# Interface swaps in an antibody Fv against a bacterial permease protein

The target is the branched-chain amino acid transport system permease protein from Alphaproteobacteria.

Target sequence: MVYKIDADADRQYIEEFRKMPIGAHSPGLQRVLTIMRLDRGGDQYILVCRKLFEEYVIGKMPPDRDDPIEIEDDMVFATREEAEWEMFCRRWREHTGESINRPFGDE

Starting Fv, numbered sequentially along each chain: VH: EVQLVQSGAEVKKPGESLKISCKGSGYTFTDFLIGWVRQMPGKGLEWMGIIDSKMSFTRYSPSFQGQVTISADKSITTAYLQWSSLKASDTAMYYCARVKLILDRLIFELWGQGTLVTVSS VL: DIVMTQTPLSSPVTLGQPASISCRSSQSLQVAKGINFLSWLQQRPGQPPRLLIYEASNRASGVPDRFSGSGAGTDFTLKISRVEAEDVGVYYCMQYLQPPLTFGGGTKVEIK

Predicted complex (target, then binder):
Amino acid sequence: MVYKIDADADRQYIEEFRKMPIGAHSPGLQRVLTIMRLDRGGDQYILVCRKLFEEYVIGKMPPDRDDPIEIEDDMVFATREEAEWEMFCRRWREHTGESINRPFGDE
Amino acid sequence: EVQLVQSGAEVKKPGESLKISCKGSGYTFTDFLIGWVRQMPGKGLEWMGIIDSKMSFTRYSPSFQGQVTISADKSITTAYLQWSSLKASDTAMYYCARVKLILDRLIFELWGQGTLVTVSS
Amino acid sequence: DIVMTQTPLSSPVTLGQPASISCRSSQSLQVAKGINFLSWLQQRPGQPPRLLIYEASNRASGVPDRFSGSGAGTDFTLKISRVEAEDVGVYYCMQYLQPPLTFGGGTKVEIK
């Protein structure tokens, strides 16, 4: 049986990631992120710097590396952490069916 | 031939100004960034900052913010590192590097030969 | 700031023998599956730095295949499978995940 992200059992890792999207993660969050990052032969989310360290956008890397990257120009993030949070929320929804309705930053 | 050629060694006194150069050739200058790296005598490498001449922005390491000016003149494919008032502690080798930005990845792929700056009384 | 710690400080090796250099970061450099924002540089005596490895494991153009990089997260290794005389110099790891960009303290490889 392949490990599946469980919105109830793994819920604690949402806040861990939100507080530190880039950094030393607990073993549990590492497992969640590993599953989210598995190559399933489809598009993968990637970050694209429009302005180094100041403007990030999300793109989709197509499965065929010869195809162009699809850039989402309408969402621009000021920090890498904000963009990582958006990608995490998308992957959480894809894996669990549950949306996270919490913005990046302090509550 | 793709290369970065830096200006020659400098011997200066504290309080003097200095502007050293890094000329890129054999490639489209605005397609890459230029990074500046300091190496103090007998020490490791320190990132000073990076300039994107196409998008017209510069990002400094906090340690060098306000201490140096990084600029470029894309019409002559040249980047610059500049001090308004040198200190003895500025004695070091200074490297420029051509930096390839692929998506969100930085690759310091080509380095200039270095410019030795000596600041002494 | 991300602190990069290299070991050993000095690595004397016999010609033709392997060398292994460790780099540890104070926080994870992994941003996606198989993508770690770490480069390895070589600085031969009296020369500028030279890119060897980017993204932890990808050899730069013109770098011999005796150089290999591995690791993920916080622990990275540069290996030279058979050290040659031209490999003498100082090797640096560098992170480019976030500013300020930071380097390890360097590992000197020398022939004994």

All structures and binding outcomes here come from computation, and none has been measured.

## The CDRs around target C49–F53 and R80

The first mutant combines VH F57L/D104A with VL L101T, and predicted binding is reduced relative to the starting design. Originally, VH F57 rests on target K51 and L52, VH D104 touches target L47 and forms a salt bridge with R80, and VL L101 meets target F53. Alanine cannot keep the salt bridge, but the mutant has no reliable pose and no single swap can be blamed.

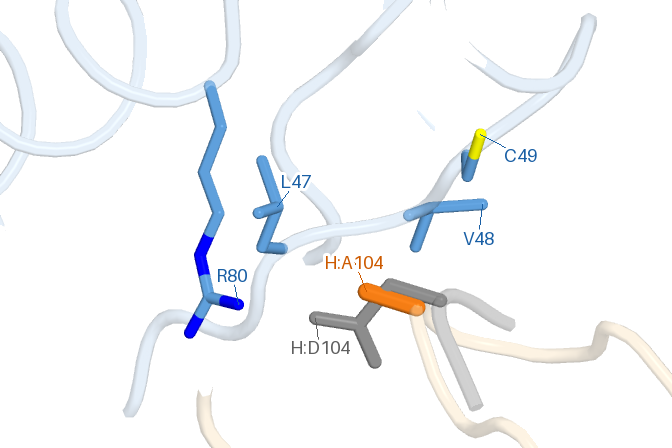
VH D104A beside target L47, V48, C49 and R80, with the old side chain gray, the new one orange and target residues blue. The close-ups each come from a single predicted structure, whose polar contacts are dashed; the text goes by what most predictions agree on, which may be fewer bonds.

VH L101T with VL P99N/L101I is predicted to destabilize the complex. In the starting design, still the current lead, VH L101 lies against target C49 and both VL residues against target F53. Threonine and asparagine may be too polar for these contacts, although the mutant's placement is too uncertain to tell.

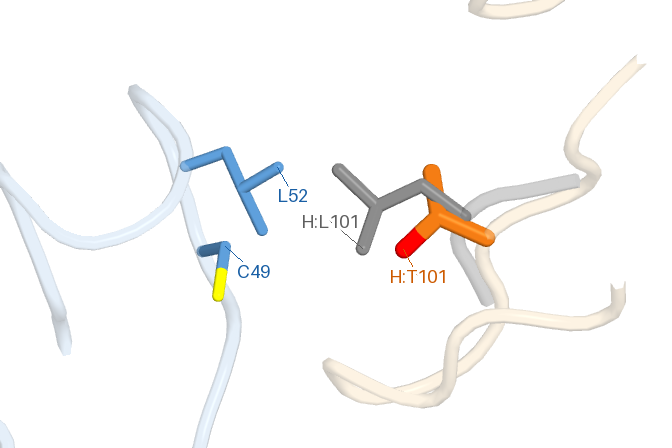
VH L101T near target C49 and L52, with the mutant overlaid on the earlier pose.

With VH F57L alone, predicted binding is reduced. No dependable pose emerges, but leucine plausibly covers target L52 and the aliphatic stem of K51 less well than a flat ring does. This swap is thus unfavorable even without its partners from the first mutant.

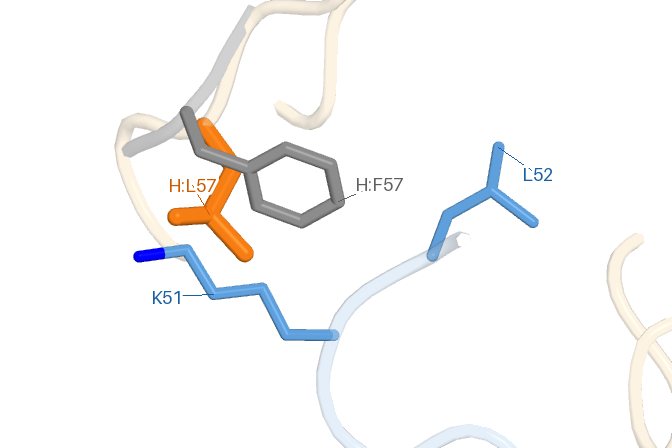
VH F57L near target K51 and L52, with the mutant overlaid on the earlier pose.

VH L101I also reduces predicted binding. Isoleucine matches the size and hydrophobicity of the leucine that contacts target C49, but branches nearer the backbone. Shape may therefore matter here, though the new contacts are unresolved.

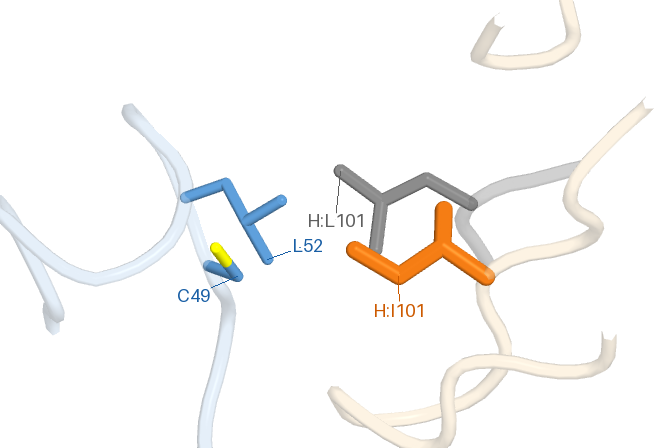
VH L101I beside target C49 and L52.

The swap VH L106Y is predicted to destabilize the complex. Leucine sits against target L52 and F53, where a bulkier ring with a hydroxyl may not fit. That remains an inference, since the mutant cannot be placed reliably.

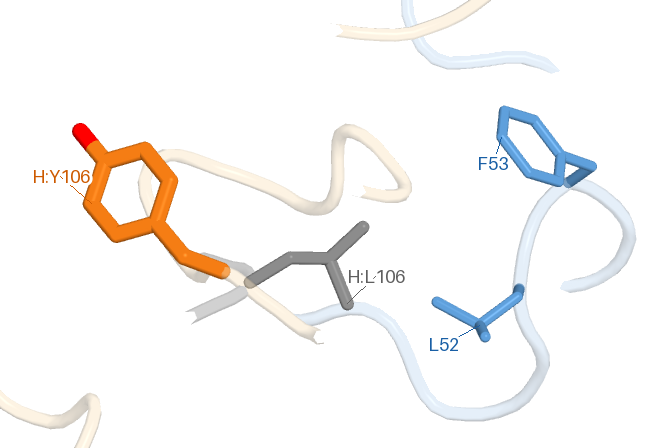
VH L106Y beside target L52 and F53.

For VH L33V, in CDR-H1, predicted binding is reduced. The leucine only grazes target L52 and the mutant has no clear binding geometry, so the contacts do little to explain the loss.

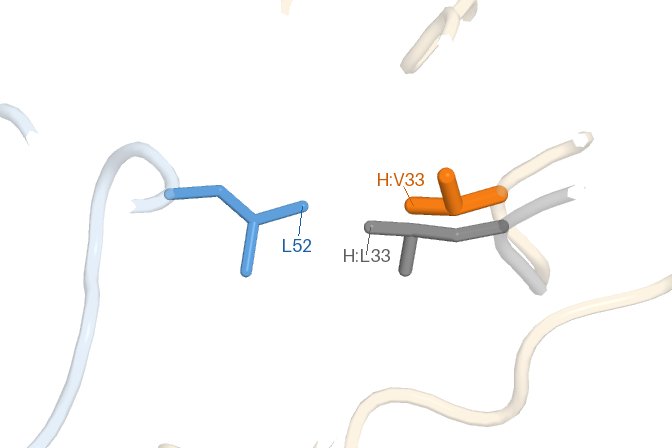
VH L33V beside target L52.

VL P99I, in CDR-L3, is predicted to destabilize the complex. Proline lies against target F53, while the position of isoleucine is uncertain. Both are nonpolar, which suggests that proline's ring shape or its restraint on the loop is useful.

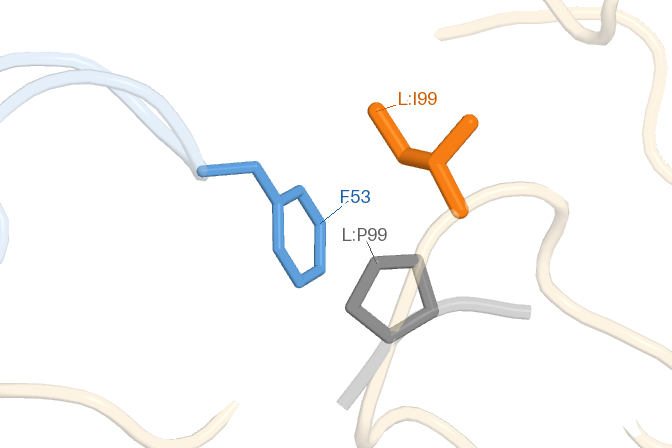
VL P99I beside target F53.

Next door, VL Q98P reduces predicted binding. Glutamine makes only marginal contact with target F53 and E81, and the mutant yields no trustworthy pose. An added proline may distort the loop backbone. None of the swaps so far is carried forward.

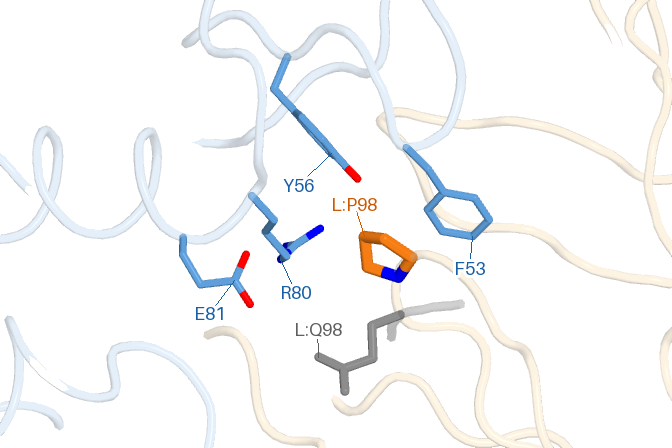
VL Q98P near target F53, Y56, R80 and E81, with the mutant overlaid on the earlier pose.

## CDR-H3 and the target strand at I46–C49

With VH L103F, predicted binding is greatly improved. Phenylalanine retains leucine's contacts with target I46, V48 and I69, keeps the backbone-to-backbone hydrogen bond with C49, and also reaches M61. The larger ring probably fills this hydrophobic patch more completely. This mutant becomes the current lead.

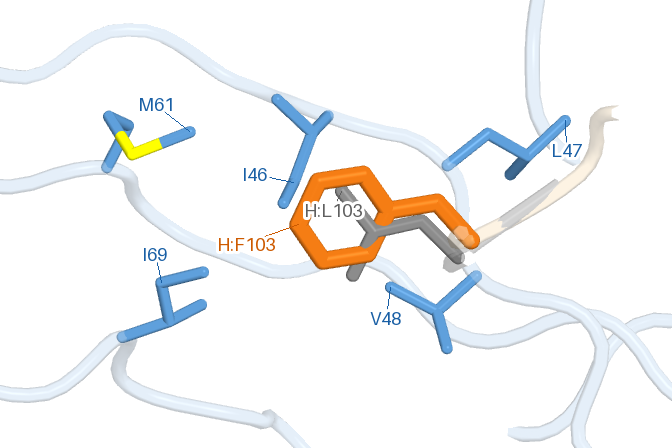
VH L103F among target I46, L47, V48, M61 and I69.

## CDR-L1 near target R37

Added to that lead, VL Q30K is predicted to stabilize the complex. Glutamine just brushes target I22, whereas lysine lies near target R37, a pairing of like charges that does not explain the gain. Elsewhere, VL A32 now meets target F17 and L33, and VL L97 meets target R80, so the benefit may come from how the light-chain loops settle. The current lead now carries VH L103F and VL Q30K.

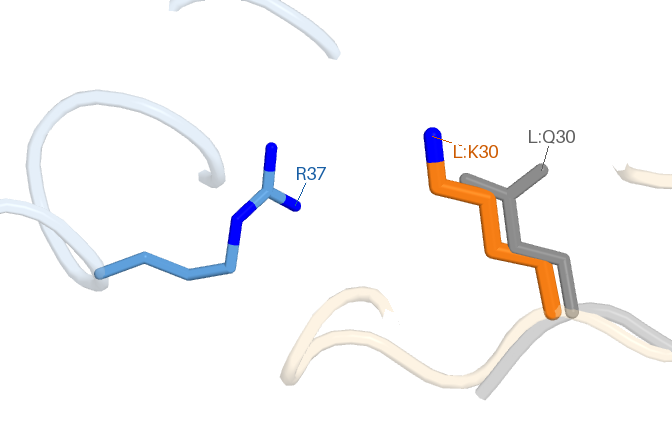
VL Q30K beside target R37.

## CDR-H3 and its neighboring loops

Combining VH F57L/D104I with VL L101Q sharply reduces predicted binding. In the current lead, VH F57 contacts target K51, L52 and E54, and VL L101 contacts target F53. VH D104 rests against target L47 and R80, with a backbone hydrogen bond to the former and a salt bridge to the latter. The mutant gives up a ring, a charge and a nonpolar side chain together. It has no credible pose, and the effects cannot be separated.

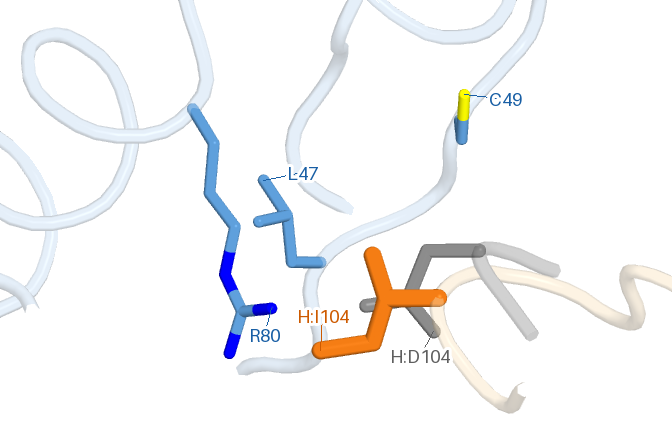
VH D104I beside target L47, C49 and R80.

VH L106T is predicted to destabilize the complex severely. Its contacts cannot be assigned, but a short, polar threonine probably covers target L52 and F53 poorly. Together with the tyrosine result, this suggests a site suited to a medium-sized nonpolar side chain.

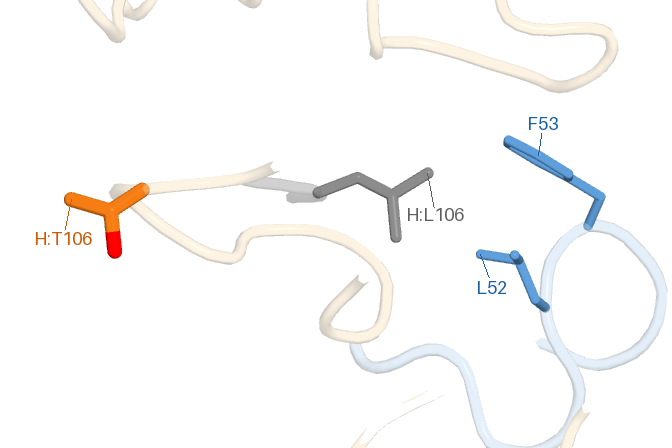
VH L106T near target L52 and F53, with the mutant overlaid on the earlier pose.

For VH F103S, predicted binding is greatly reduced. Serine keeps the backbone hydrogen bond with target C49 and the contact with V48, but loses I46 and I69. VL K30 also no longer lies near target R37. Serine, leucine and phenylalanine all make the backbone bond, so hydrophobic bulk most likely accounts for their differences. The current lead keeps VH F103.

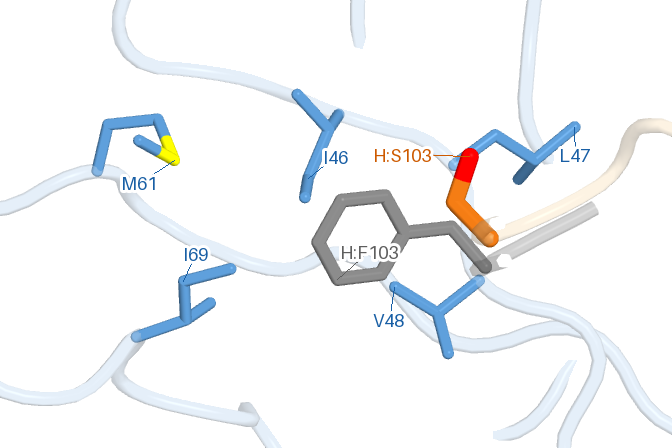
VH F103S among target I46, L47, V48, M61 and I69.

## CDR-L1 at the target helices and CDR-H2 at the strand

VH M55K with VL A32F/K33Q improves predicted binding. Where VL A32 meets only target F17 and L33, phenylalanine also reaches M36, E84, M87, F88 and R91, and its backbone hydrogen-bonds to R37 and E84. VL Q33, like the lysine before it, touches the target only lightly, though over a wider area. VH M55 skims target R50, whereas lysine hydrogen-bonds to the backbone of target C49 and R50.

In addition, the VL V31 backbone gains a hydrogen bond to target R37, VH R59 regains contact with target F53, and VH L101 loses contact with target C49. Seating an aromatic ring among the helices is a plausible source of the gain, but no mutant isolates it. All three swaps enter the current lead.

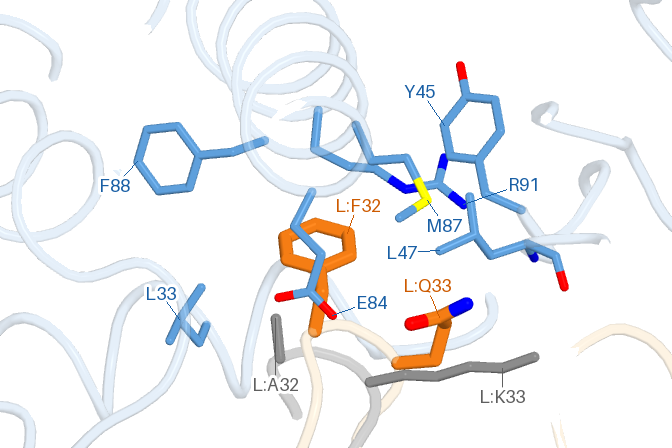
VL A32F/K33Q among target L33, Y45, L47, E84, M87, F88 and R91.

VH F57M with VL F32L/P99V is predicted to destabilize the complex greatly. Beforehand, VH F57 lies on target K51 and L52, VL F32 among the target helices, and VL P99 on target F53. None of the replacements holds a consistent contact, and the Fv shifts on the target. VH I50 and R59 leave target L52 and F53, respectively, and VH K55 loses its hydrogen bond to target R50. All three swaps remain nonpolar, suggesting that shape matters, though their individual costs are unknown. They are not carried forward.

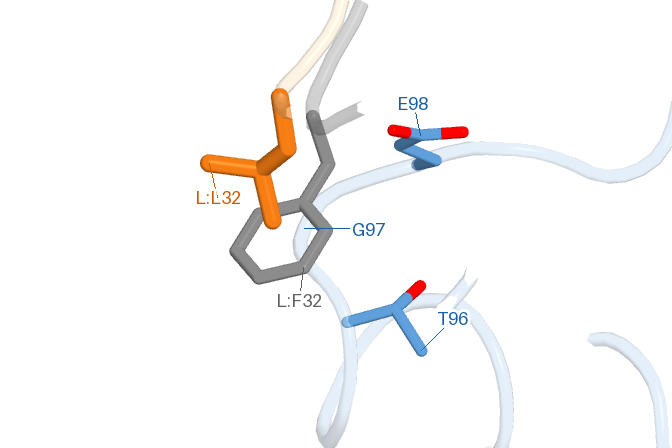
VL F32L with target T96, G97 and E98, with the earlier binder overlaid on the new pose.

## The interface as a whole

The best design overall carries VH M55K/L103F and VL Q30K/A32F/K33Q. Its predicted binding is greatly improved over the start, and its interface is modelled with confidence.

Final sequence: VH: EVQLVQSGAEVKKPGESLKISCKGSGYTFTDFLIGWVRQMPGKGLEWMGIIDSKKSFTRYSPSFQGQVTISADKSITTAYLQWSSLKASDTAMYYCARVKLIFDRLIFELWGQGTLVTVSS VL: DIVMTQTPLSSPVTLGQPASISCRSSQSLKVFQGINFLSWLQQRPGQPPRLLIYEASNRASGVPDRFSGSGAGTDFTLKISRVEAEDVGVYYCMQYLQPPLTFGGGTKVEIK

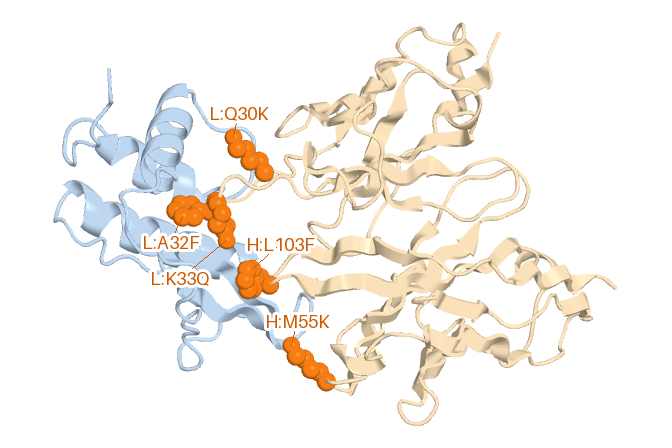
The final complex, with the target pale blue, the binder pale orange and side chains that differ from the start as orange spheres.

The predictions favor a large hydrophobic ring at VH 103, covering target I46, V48, M61 and I69 while the CDR-H3 backbone pairs with the target strand. Around target K51–F53, they favor phenylalanine at VH 57, leucine at VH 106 and proline at VL 99. Lysine at VL 30 helps, probably indirectly. Support for a ring at VL 32, glutamine at VL 33, a hydrogen-bond donor at VH 55, leucine at VL 101 and an acid at VH 104 facing target R80 comes only from combined swaps.

The predictions disfavor small polar residues at VH 103 and 106, tyrosine at VH 106 and proline at VL 98. Even conservative swaps such as VH L33V, F57L and L101I reduce predicted binding, so this target appears to need matching side-chain shape as well as hydrophobicity.